Case study: a nanobody against the flagellar chaperone FliS

Target, FliS from Bacillales (possibly one domain of the full protein): MIQSQRNKYMENTVQNATPAQLLIMLIDGATRFCKMGISAIEQKNHAEANLNLGKVQDIVSELIITLDRESSVADGLLRLYEYFNFRLTEANIQKKVEPAQEVLGYLLELKEVWIQAAKSSLAGPAASNVLQHG
Binder, starting nanobody: QVQLVESGGGLVQSGDSLRLSCTASGRISEFVFMGWYRQAPGKRRELVADIFQADYKPYADSVKGRFTISRDNTKDTVYLQMNSLKPEDTAVYYCNALDLSEFKLYWGKGTQVTVSS

In silico complex, binder last:
């Protein structure tokens, strides 16, 4: 039953993903689209800039929707995500790279945060600092 | 461990001004933002103002035009200038700061502002 084994493999792969690993995948996508949007602005390709910066904002909306509102950092992350949307809109309207470059920098910092969280989850209970409830 | 210490609260009359200060034990340039929340008795904590590294300063609608947030990186201090105070502004005001590299939102212990009619 080849199809049954592939379904079991796909199910096991999804079950092995940690919350931090899933967030890393979202941030990687946002980072890629943000870089493509910056490049499009530099090349004066306004259609591609609109498309790619909009995709970053779609991912930011997903980050807001999935935000753990019980976390002690939730208020801070919500403020940061709203800031991303503001700056991405600025970059797109003004066709300036600087606001998008700032968002890219924060996305890379968030990626590092989630990488450390994934490592701490595998390391055991000492990682409770990352999973704080207010 | 970062500590945030608020000062400048007090009892004032409606229409008066106050200036709150929040001094950090570490360098404020390392925070994504610093800002102010307030909580009145029996109410939820609400955002008042934030200040980001790019000098982006979002304000709550209820304080726009009356409150101004600013910072002095050489003193590691953020200020909230509160003009035309109203009794509705009565609350404990909390400083906060986001340290993204530590993935932590720091809070001060708060300073009381009381505006009498």
């Amino acid at each position: 039953m080849i199809q049954s084994q592939r379904n079991k493999y796909m199910e096991n792969t999804v079950q092995n993903a940690t919350p931090a690993q899933l967030l890393i995948m979202l941030i990687d996508g946002a980072t890629r689209f943000c870089k493509m949007g910056i490049s499009a602005i530099e090349q004066k390709n306004h259609a591609e800039a609109n498309l790619n910066l909009g995709k970053v904002q779609d991912i930011v909306s997903e980050l807001i929707i999935t935000l753990d509102r019980e976390s002690s950092v939730a208020d801070g992350l919500l403020r940061l995500y709203e800031y991303f949307n503001f700056r991405l809109t600025e970059a797109n309207i003004q066709k300036k790279v600087e606001p998008a470059q700032e968002v890219l920098g924060y996305l890379l910092e968030l990626k590092e945060v989630w990488i450390q969280a994934a490592k701490s989850s595998l390391a055991g209970p000492a990682a409770s600092n990352v999973l704080q409830h207010g | 461990q970062v500590q945030l210490v608020e000062s400048g609260g007090g009892l004032v009359q409606s229409g008066d001004s106050l200036r709150l200060s929040c001094t950090a034990s570490g360098r404020i340039s390392e925070f994504v933002f610093m800002g102010w929340y307030r909580q009145a008795p029996g109410k939820r904590r609400e955002l008042v103002a934030d200040i980001f590294q790019a000098d982006y300063k979002p304000y709550a609608d209820s304080v726009k035009g009356r409150f101004t947030i600013s910072r002095d990186n050489t003193k590691d201090t953020v200020y909230l200038q509160m003009n035309s105070l109203k009794p509705e502004d009565t609350a404990v005001y909390y400083c906060n700061a986001l340290d993204l590299s530590e993935f932590k939102l720091y809070w001060g212990k708060g300073t009381q502002v009381t505006v009498s009619s």

FliS is the chaperone that binds flagellin and keeps it from assembling too early. The binder is a nanobody, a single antibody domain that recognises its target mainly through three loops, CDR1, CDR2 and CDR3. Residues are numbered sequentially along each chain shown, not by an antibody scheme. Structures and binding outcomes alike are computed here, not measured, and any of them may be mistaken.

The site is a largely helical surface on FliS. One part is greasy, formed by Val73, Leu77, Leu80, Leu110, Val113 and Trp114 of the target. Around it lie the aromatic rings of Tyr83, Phe86 and Tyr106 and several charged residues, among them Asp75, Arg79, Arg87 and Glu109. In the starting model, CDR3 of the binder covers the greasy part: Leu98 meets Leu80, Leu100 meets Leu80, Glu109 and Leu110, Phe103 sits among Val73, Leu77, Val113 and Trp114, and Leu105 rests by Val73, Asp75 and Gly76. From CDR2, Phe52 and Tyr56 both reach Tyr83, and Tyr56 also touches Phe86. From CDR1, Val32 lies against Tyr106 and Phe33 against Gly76 and Arg79. Two framework residues join in: Arg45 forms a salt bridge with Asp75, and Leu47 leans on Arg79. Each variant below is compared with the parent sequence, meaning the best design up to that point.

The first variant, Leu98Arg + Ser101Ile, changes two CDR3 positions of the starting nanobody. It is annotated as strongly affinity-lowering, a prediction that leaves the parent sequence in place. In the parent, Leu98 lies against target Leu80, while Ser101 only grazes Glu109. The variant's own placement on FliS is too uncertain to read contacts from. A charged arginine in place of a greasy leucine beside Leu80 is a plausible part of the problem, but the two edits are not separated.

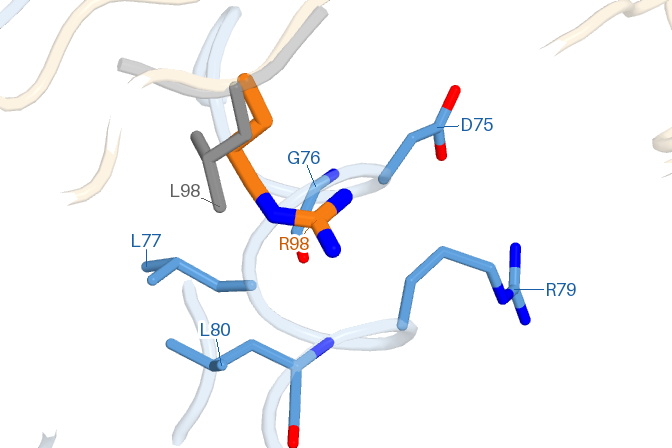
Binder edit Leu98Arg laid onto the earlier pose, with the old side chain gray, the new one orange and target residues Asp75, Gly76, Leu77, Arg79 and Leu80 blue. The close-ups each come from a single predicted structure, whose polar contacts are dashed; some don't hold up in repeat predictions, and the text doesn't count them.

Variant Phe52Leu + Ala54Tyr alters two CDR2 positions. In this model, the pair appears to leave the binder much worse at binding the target, and the parent sequence stands. Leu52 still touches Tyr83 of the target, and Tyr54 gains contacts with Arg87 and Glu102 that Ala54 hardly makes. Elsewhere, Leu98 of the binder loses its contact with Leu80. New contacts evidently do not guarantee a better prediction, and this pair alone cannot show which edit does the harm.

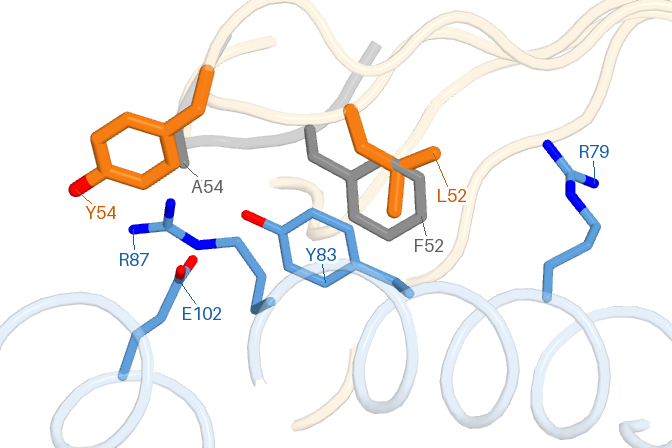
Binder edits Phe52Leu and Ala54Tyr near target residues Arg79, Tyr83, Arg87 and Glu102.

Variant Val32Asp + Phe103Val joins an edit in CDR1 to one in CDR3. According to the structural model, it decreases binding to the target by a large margin, so neither edit is kept. Asp32 still touches Tyr106 but brings a negative charge close to Glu109, which is also negative. Val103 keeps Val73 and Val113 but gives up Leu77 and Trp114. Like charges and a smaller greasy side chain could each contribute; the model does not apportion the loss.

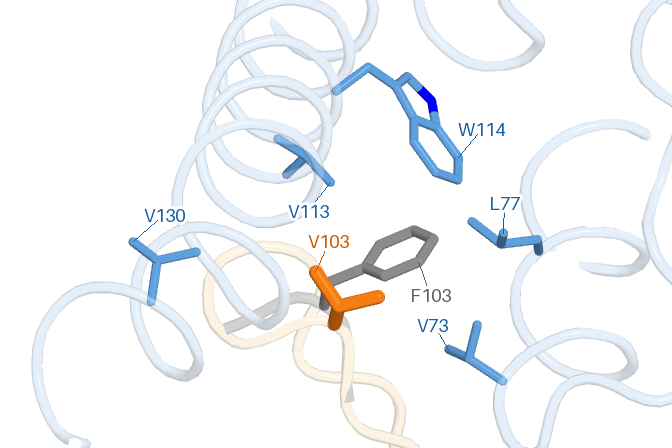
Binder edit Phe103Val near target residues Val73, Leu77, Val113, Trp114 and Val130.

Variant Phe33Trp enlarges a CDR1 side chain. Against the target, the Trp33 form is predicted to perform far worse than the running best, which remains the starting design. Phe33 rests on Gly76 and Arg79 in the parent, whereas the variant has no placement firm enough to compare. Tryptophan is also aromatic but bulkier, so a lack of room is one possible reason.

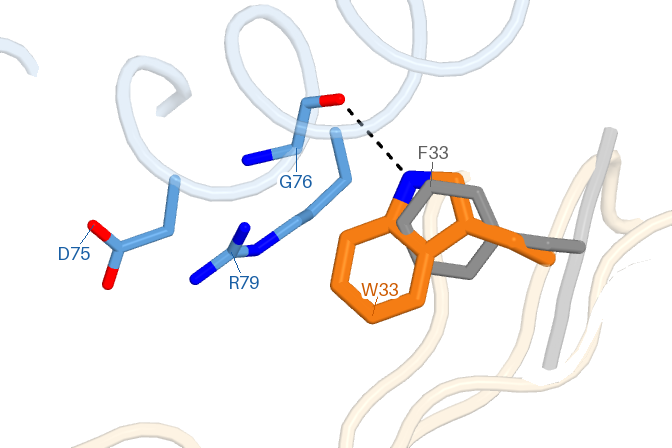
Binder edit Phe33Trp near target residues Asp75, Gly76 and Arg79.

Variant Val32Arg puts a positive charge into CDR1. If the binder is given this edit, it will likely bind the target much worse, and the parent sequence does not change. The contacts alone would suggest otherwise: Arg32 keeps Tyr106 and adds a salt bridge with Glu109, while Ala54 gains Tyr83 and Arg87. Against that, Leu105 loses Asp75. Perhaps the cost of taking a charged side chain out of water outweighs what the salt bridge returns.

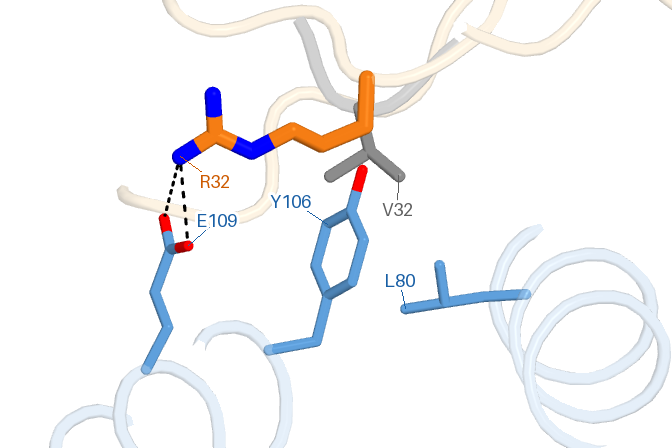
Binder edit Val32Arg near target residues Leu80, Tyr106 and Glu109.

Variant Leu98Phe exchanges one greasy CDR3 side chain for a larger, aromatic one. If this edit were made, binding to the target would probably be improved, and Phe98 is carried forward into a new parent sequence. Leu98 touches only Leu80 of the target; Phe98 keeps that contact and adds Val73, Gly76 and Leu77. The likely reason is size, since the wider nonpolar ring covers more of the greasy surface.

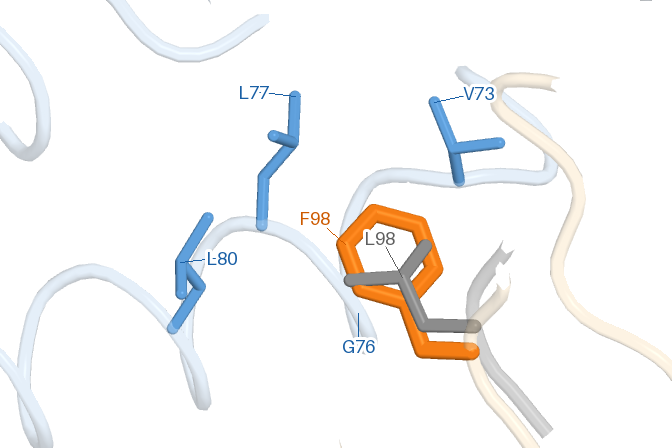
Binder edit Leu98Phe near target residues Val73, Gly76, Leu77 and Leu80.

Variant Phe98Trp + Phe103Glu changes two aromatic residues of CDR3. It is annotated as strongly affinity-lowering, again a prediction, and the parent sequence keeps both phenylalanines. Trp98 retains Val73, Gly76 and Leu77 but loses Leu80. Glu103 holds Leu77 and Val113 and forms a hydrogen bond with Trp114, yet gives up Val73 and Leu131, and binder residue Leu100 also loses Leu80. A charged group in a greasy pocket is a reasonable suspect, though Trp98 cannot be cleared.

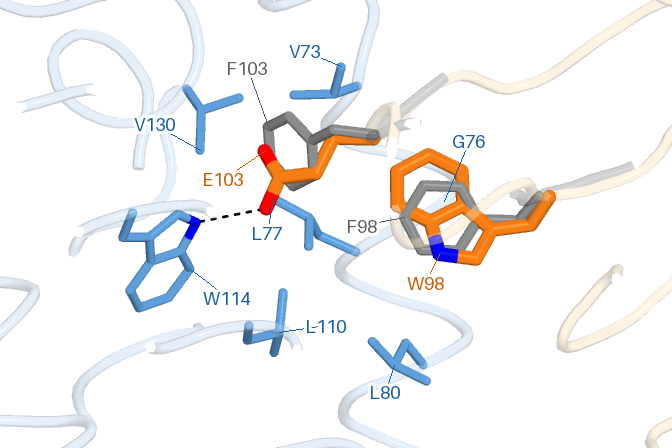
Binder edits Phe98Trp and Phe103Glu near target residues Val73, Gly76, Leu77, Leu80, Leu110, Trp114 and Val130.

Variant Phe98Tyr + Phe103Leu touches the same two positions. In this model, the pair appears to leave the binder about as good at binding the target as before, and the parent sequence is retained. Tyr98 keeps Gly76 and Leu80 but not Val73 or Leu77; Leu103 keeps Val73, Val113 and Trp114 but not Leu77 or Leu131. Phe33 also loses Gly76, and Leu100 loses Leu80. The listed contacts shrink without a matching drop in the prediction, and they do not explain why.

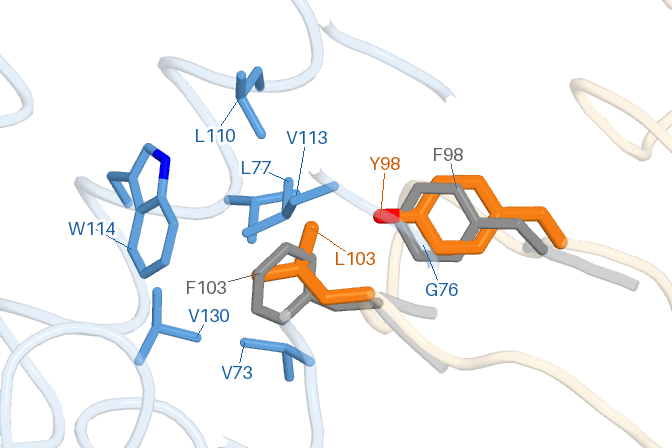
Binder edits Phe98Tyr and Phe103Leu near target residues Val73, Gly76, Leu77, Leu110, Val113, Trp114 and Val130.

Variant Phe103Leu makes the second of those edits by itself. According to the structural model, it leaves binding to the target essentially unaffected, and Phe103 stays in the parent sequence. Leu103 still meets Val73, Leu77, Val113 and Trp114, exchanging Leu131 for Val130. Leucine is smaller than phenylalanine but just as nonpolar, which probably suffices in this greasy pocket.

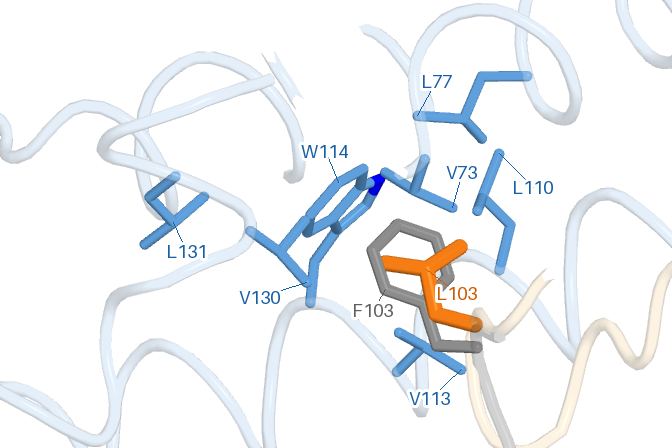
Binder edit Phe103Leu near target residues Val73, Leu77, Leu110, Val113, Trp114, Val130 and Leu131.

Variant Tyr56Ile replaces an aromatic CDR2 residue with a branched, nonpolar one. Against the target, the Ile56 form is predicted to perform better than the running best and becomes the new parent sequence. Tyr56 touches Tyr83 and Phe86; Ile56 keeps both and adds Arg87, although Phe52 loses a contact with Arg79. A fully nonpolar side chain may suit the two target rings better than one carrying a hydroxyl group.

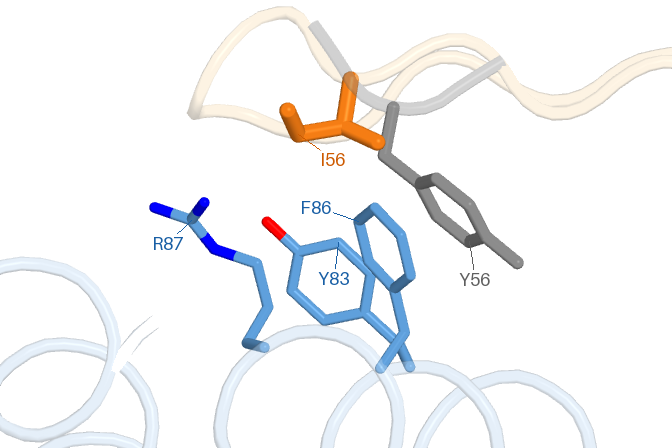
Binder edit Tyr56Ile near target residues Tyr83, Phe86 and Arg87.

Variant Ala54Lys gives CDR2 a long, positively charged side chain. If the binder is given this edit, it will likely bind the target no differently, so Ala54 remains in the parent sequence. Ala54 barely reaches Tyr83, Arg87 and Glu102, whereas Lys54 lies against Glu102 and forms a salt bridge with Glu98 of the target. The attraction between opposite charges may be offset by the cost of drawing them out of water.

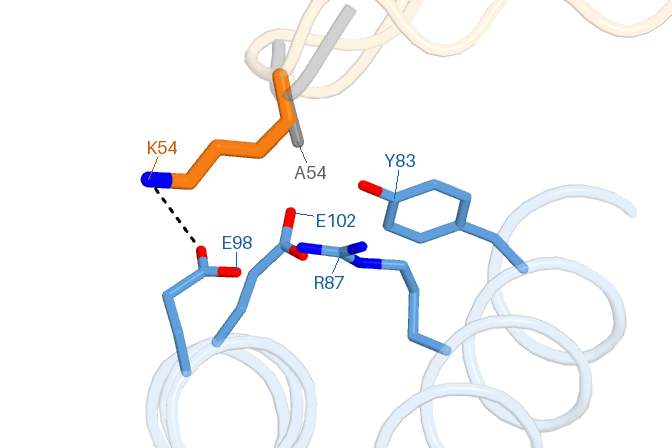
Binder edit Ala54Lys near target residues Tyr83, Arg87, Glu98 and Glu102.

Variant Phe52Met swaps a CDR2 ring for a flexible, nonpolar chain. If this edit were made, binding to the target would probably be badly compromised, and the parent sequence is unchanged. Met52 still touches Tyr83, just as Phe52 does, so the contact list does not account for the loss. What has gone is the aromatic ring, which may pair better with the ring of Tyr83.

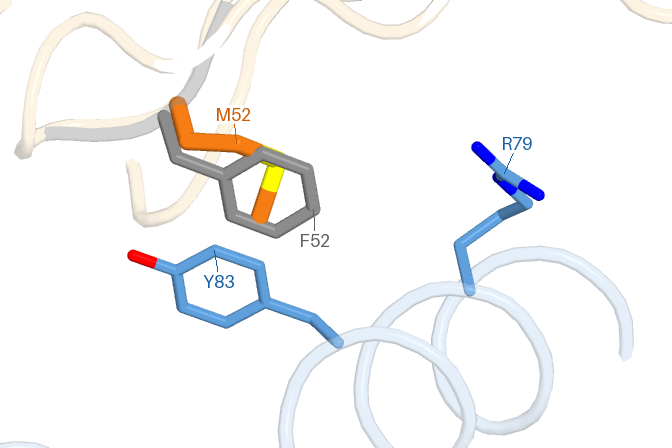
Binder edit Phe52Met near target residues Arg79 and Tyr83.

Variant Phe52Leu makes alone an edit seen earlier beside Ala54Tyr, now in the newer parent sequence. It is annotated as strongly affinity-lowering, by prediction, and Phe52 is kept. Leu52, too, retains the contact with Tyr83. The result fits the same inference, that a nonpolar side chain without a ring is not enough here. It also suggests that Phe52Leu could account for much of the loss in the earlier pair.

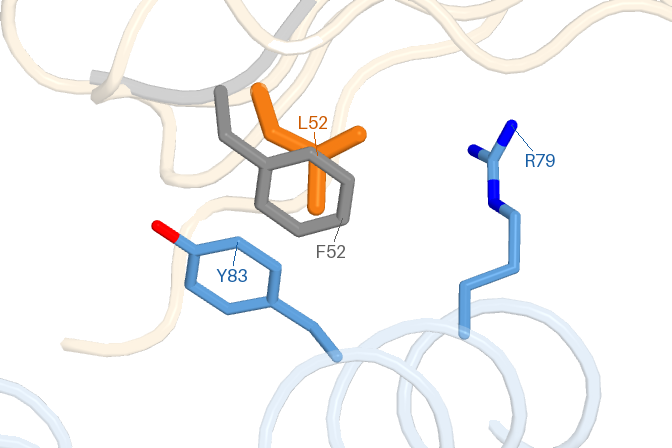
Binder edit Phe52Leu near target residues Arg79 and Tyr83.

Variant Phe103Leu returns to CDR3, this time in a parent that carries Ile56. In this model, it appears to leave the binder no better or worse at binding the target, and Phe103 is retained. Both side chains meet Val73, Leu77, Val113 and Trp114, in keeping with a pocket that accepts either greasy shape.

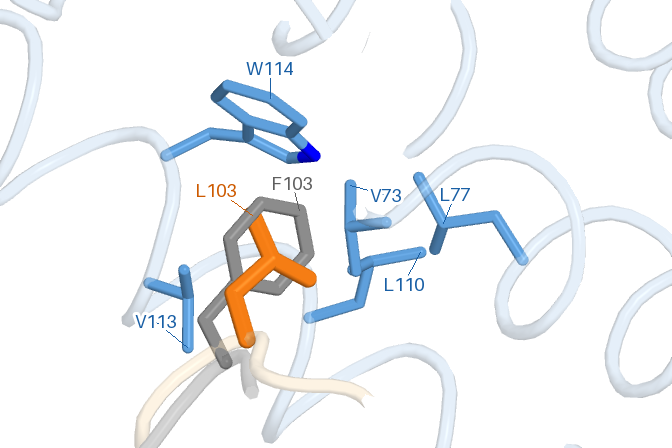
Binder edit Phe103Leu near target residues Val73, Leu77, Leu110, Val113 and Trp114.

Variant Phe98Gln puts a polar, uncharged side chain into CDR3. According to the structural model, it decreases binding to the target sharply, and Phe98 stays. In the parent, Phe98 lies against Val73, Gly76 and Leu77; the variant's placement is too doubtful to say what Gln98 touches. The probable reason is polarity, as glutamine gains little from nonpolar neighbours.

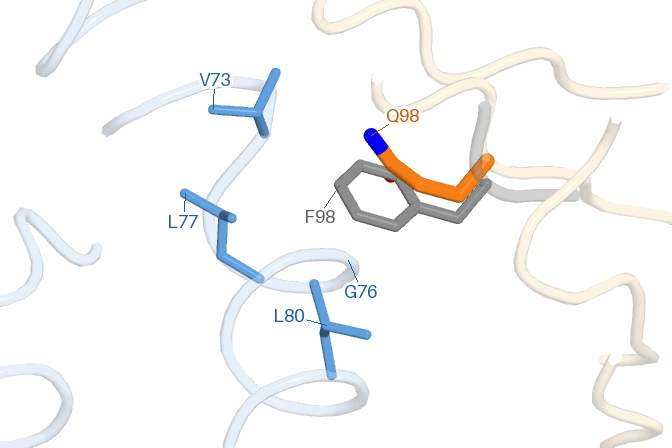
Binder edit Phe98Gln near target residues Val73, Gly76, Leu77 and Leu80.

Variant Phe52Val + Ser101Asp pairs a CDR2 edit with one in CDR3. Against the target, this form is predicted to perform far worse than the running best, and the parent sequence holds. Val52 still meets Tyr83, and Asp101 grazes Glu109 much as Ser101 does. Loss of the ring at position 52 fits the earlier variants there, but Asp101 also puts a negative charge near Glu109, and its share is unknown.

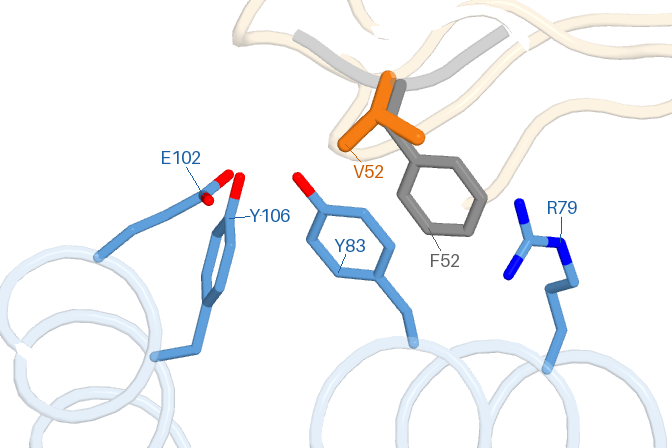
Binder edit Phe52Val near target residues Arg79, Tyr83, Glu102 and Tyr106.

Variant Phe33Leu + Pro58Phe trims a CDR1 side chain and adds a ring in CDR2. If the binder is given both edits, it will likely bind the target better, and both enter the parent sequence. Leu33 only grazes Gly76, Arg79 and Leu80, less than Phe33 did. Phe58, however, meets Tyr83 and Phe86, where Pro58 hardly touched Arg79. Phe52 also gains Arg79 and Leu80, and Trp107 gains Asp75. The added aromatic surface may explain the gain, but the edits were not tested apart.

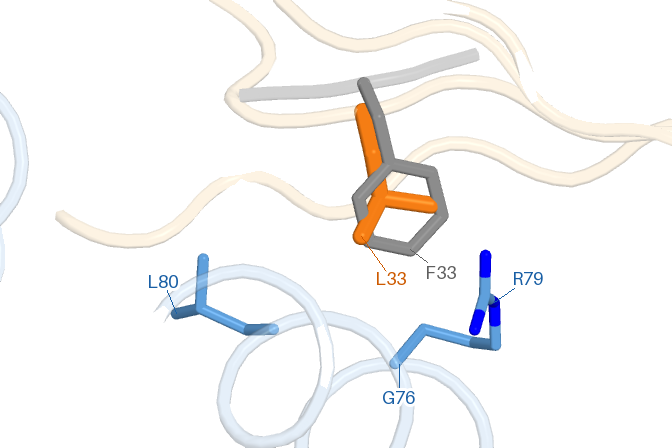
Binder edit Phe33Leu near target residues Gly76, Arg79 and Leu80.

That variant is the overall best. It differs from the starting nanobody by Phe33Leu, Tyr56Ile, Pro58Phe and Leu98Phe, and is predicted to bind far better, with a confidently modelled interface.

Final nanobody: QVQLVESGGGLVQSGDSLRLSCTASGRISEFVLMGWYRQAPGKRRELVADIFQADIKFYADSVKGRFTISRDNTKDTVYLQMNSLKPEDTAVYYCNAFDLSEFKLYWGKGTQVTVSS

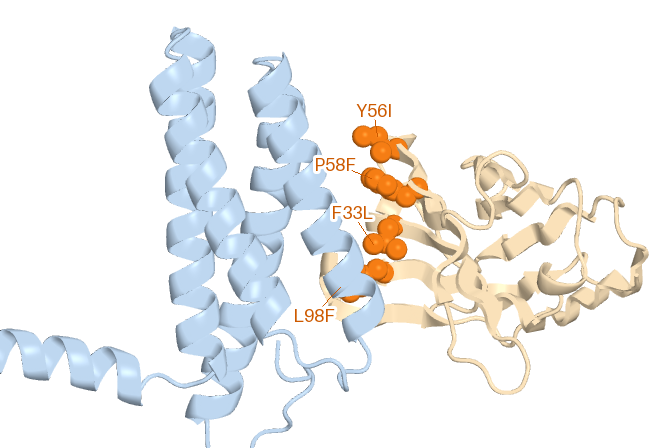
The whole final complex, with FliS pale blue, the nanobody pale orange and the side chains that differ from the start shown as orange spheres.

What this target wants from a binder, so far as the predictions go, is a broad nonpolar surface with rings in the right places. Position 98 favors phenylalanine against Val73, Gly76 and Leu77; glutamine there is costly, and arginine fared badly in a pair. Position 103 accepts phenylalanine or leucine among Val73, Leu77 and Val113, while valine and glutamate appeared only in losing pairs. Position 52 calls for phenylalanine beside Tyr83, since leucine and methionine each fail alone. Position 56 favors isoleucine over tyrosine. Phenylalanine at 58 looks useful near Tyr83 and Phe86, but its benefit is not separated from that of leucine at 33, where tryptophan does poorly. Position 32 is best left as valine, against Leu80 and Tyr106: arginine is harmful even with a salt bridge to Glu109, and aspartate did badly in a pair. Position 54 tolerates lysine without reward. In the final model, polar links sit around the greasy contacts, namely Arg45 with Asp75, Asp50 with Arg79 and Gln53 with Tyr106; none of these was varied, so their worth is untested. The predictions favor filling the greasy surface first, keeping charge away from positions 32 and 98, and not taking an extra contact or salt bridge as proof of a better binder.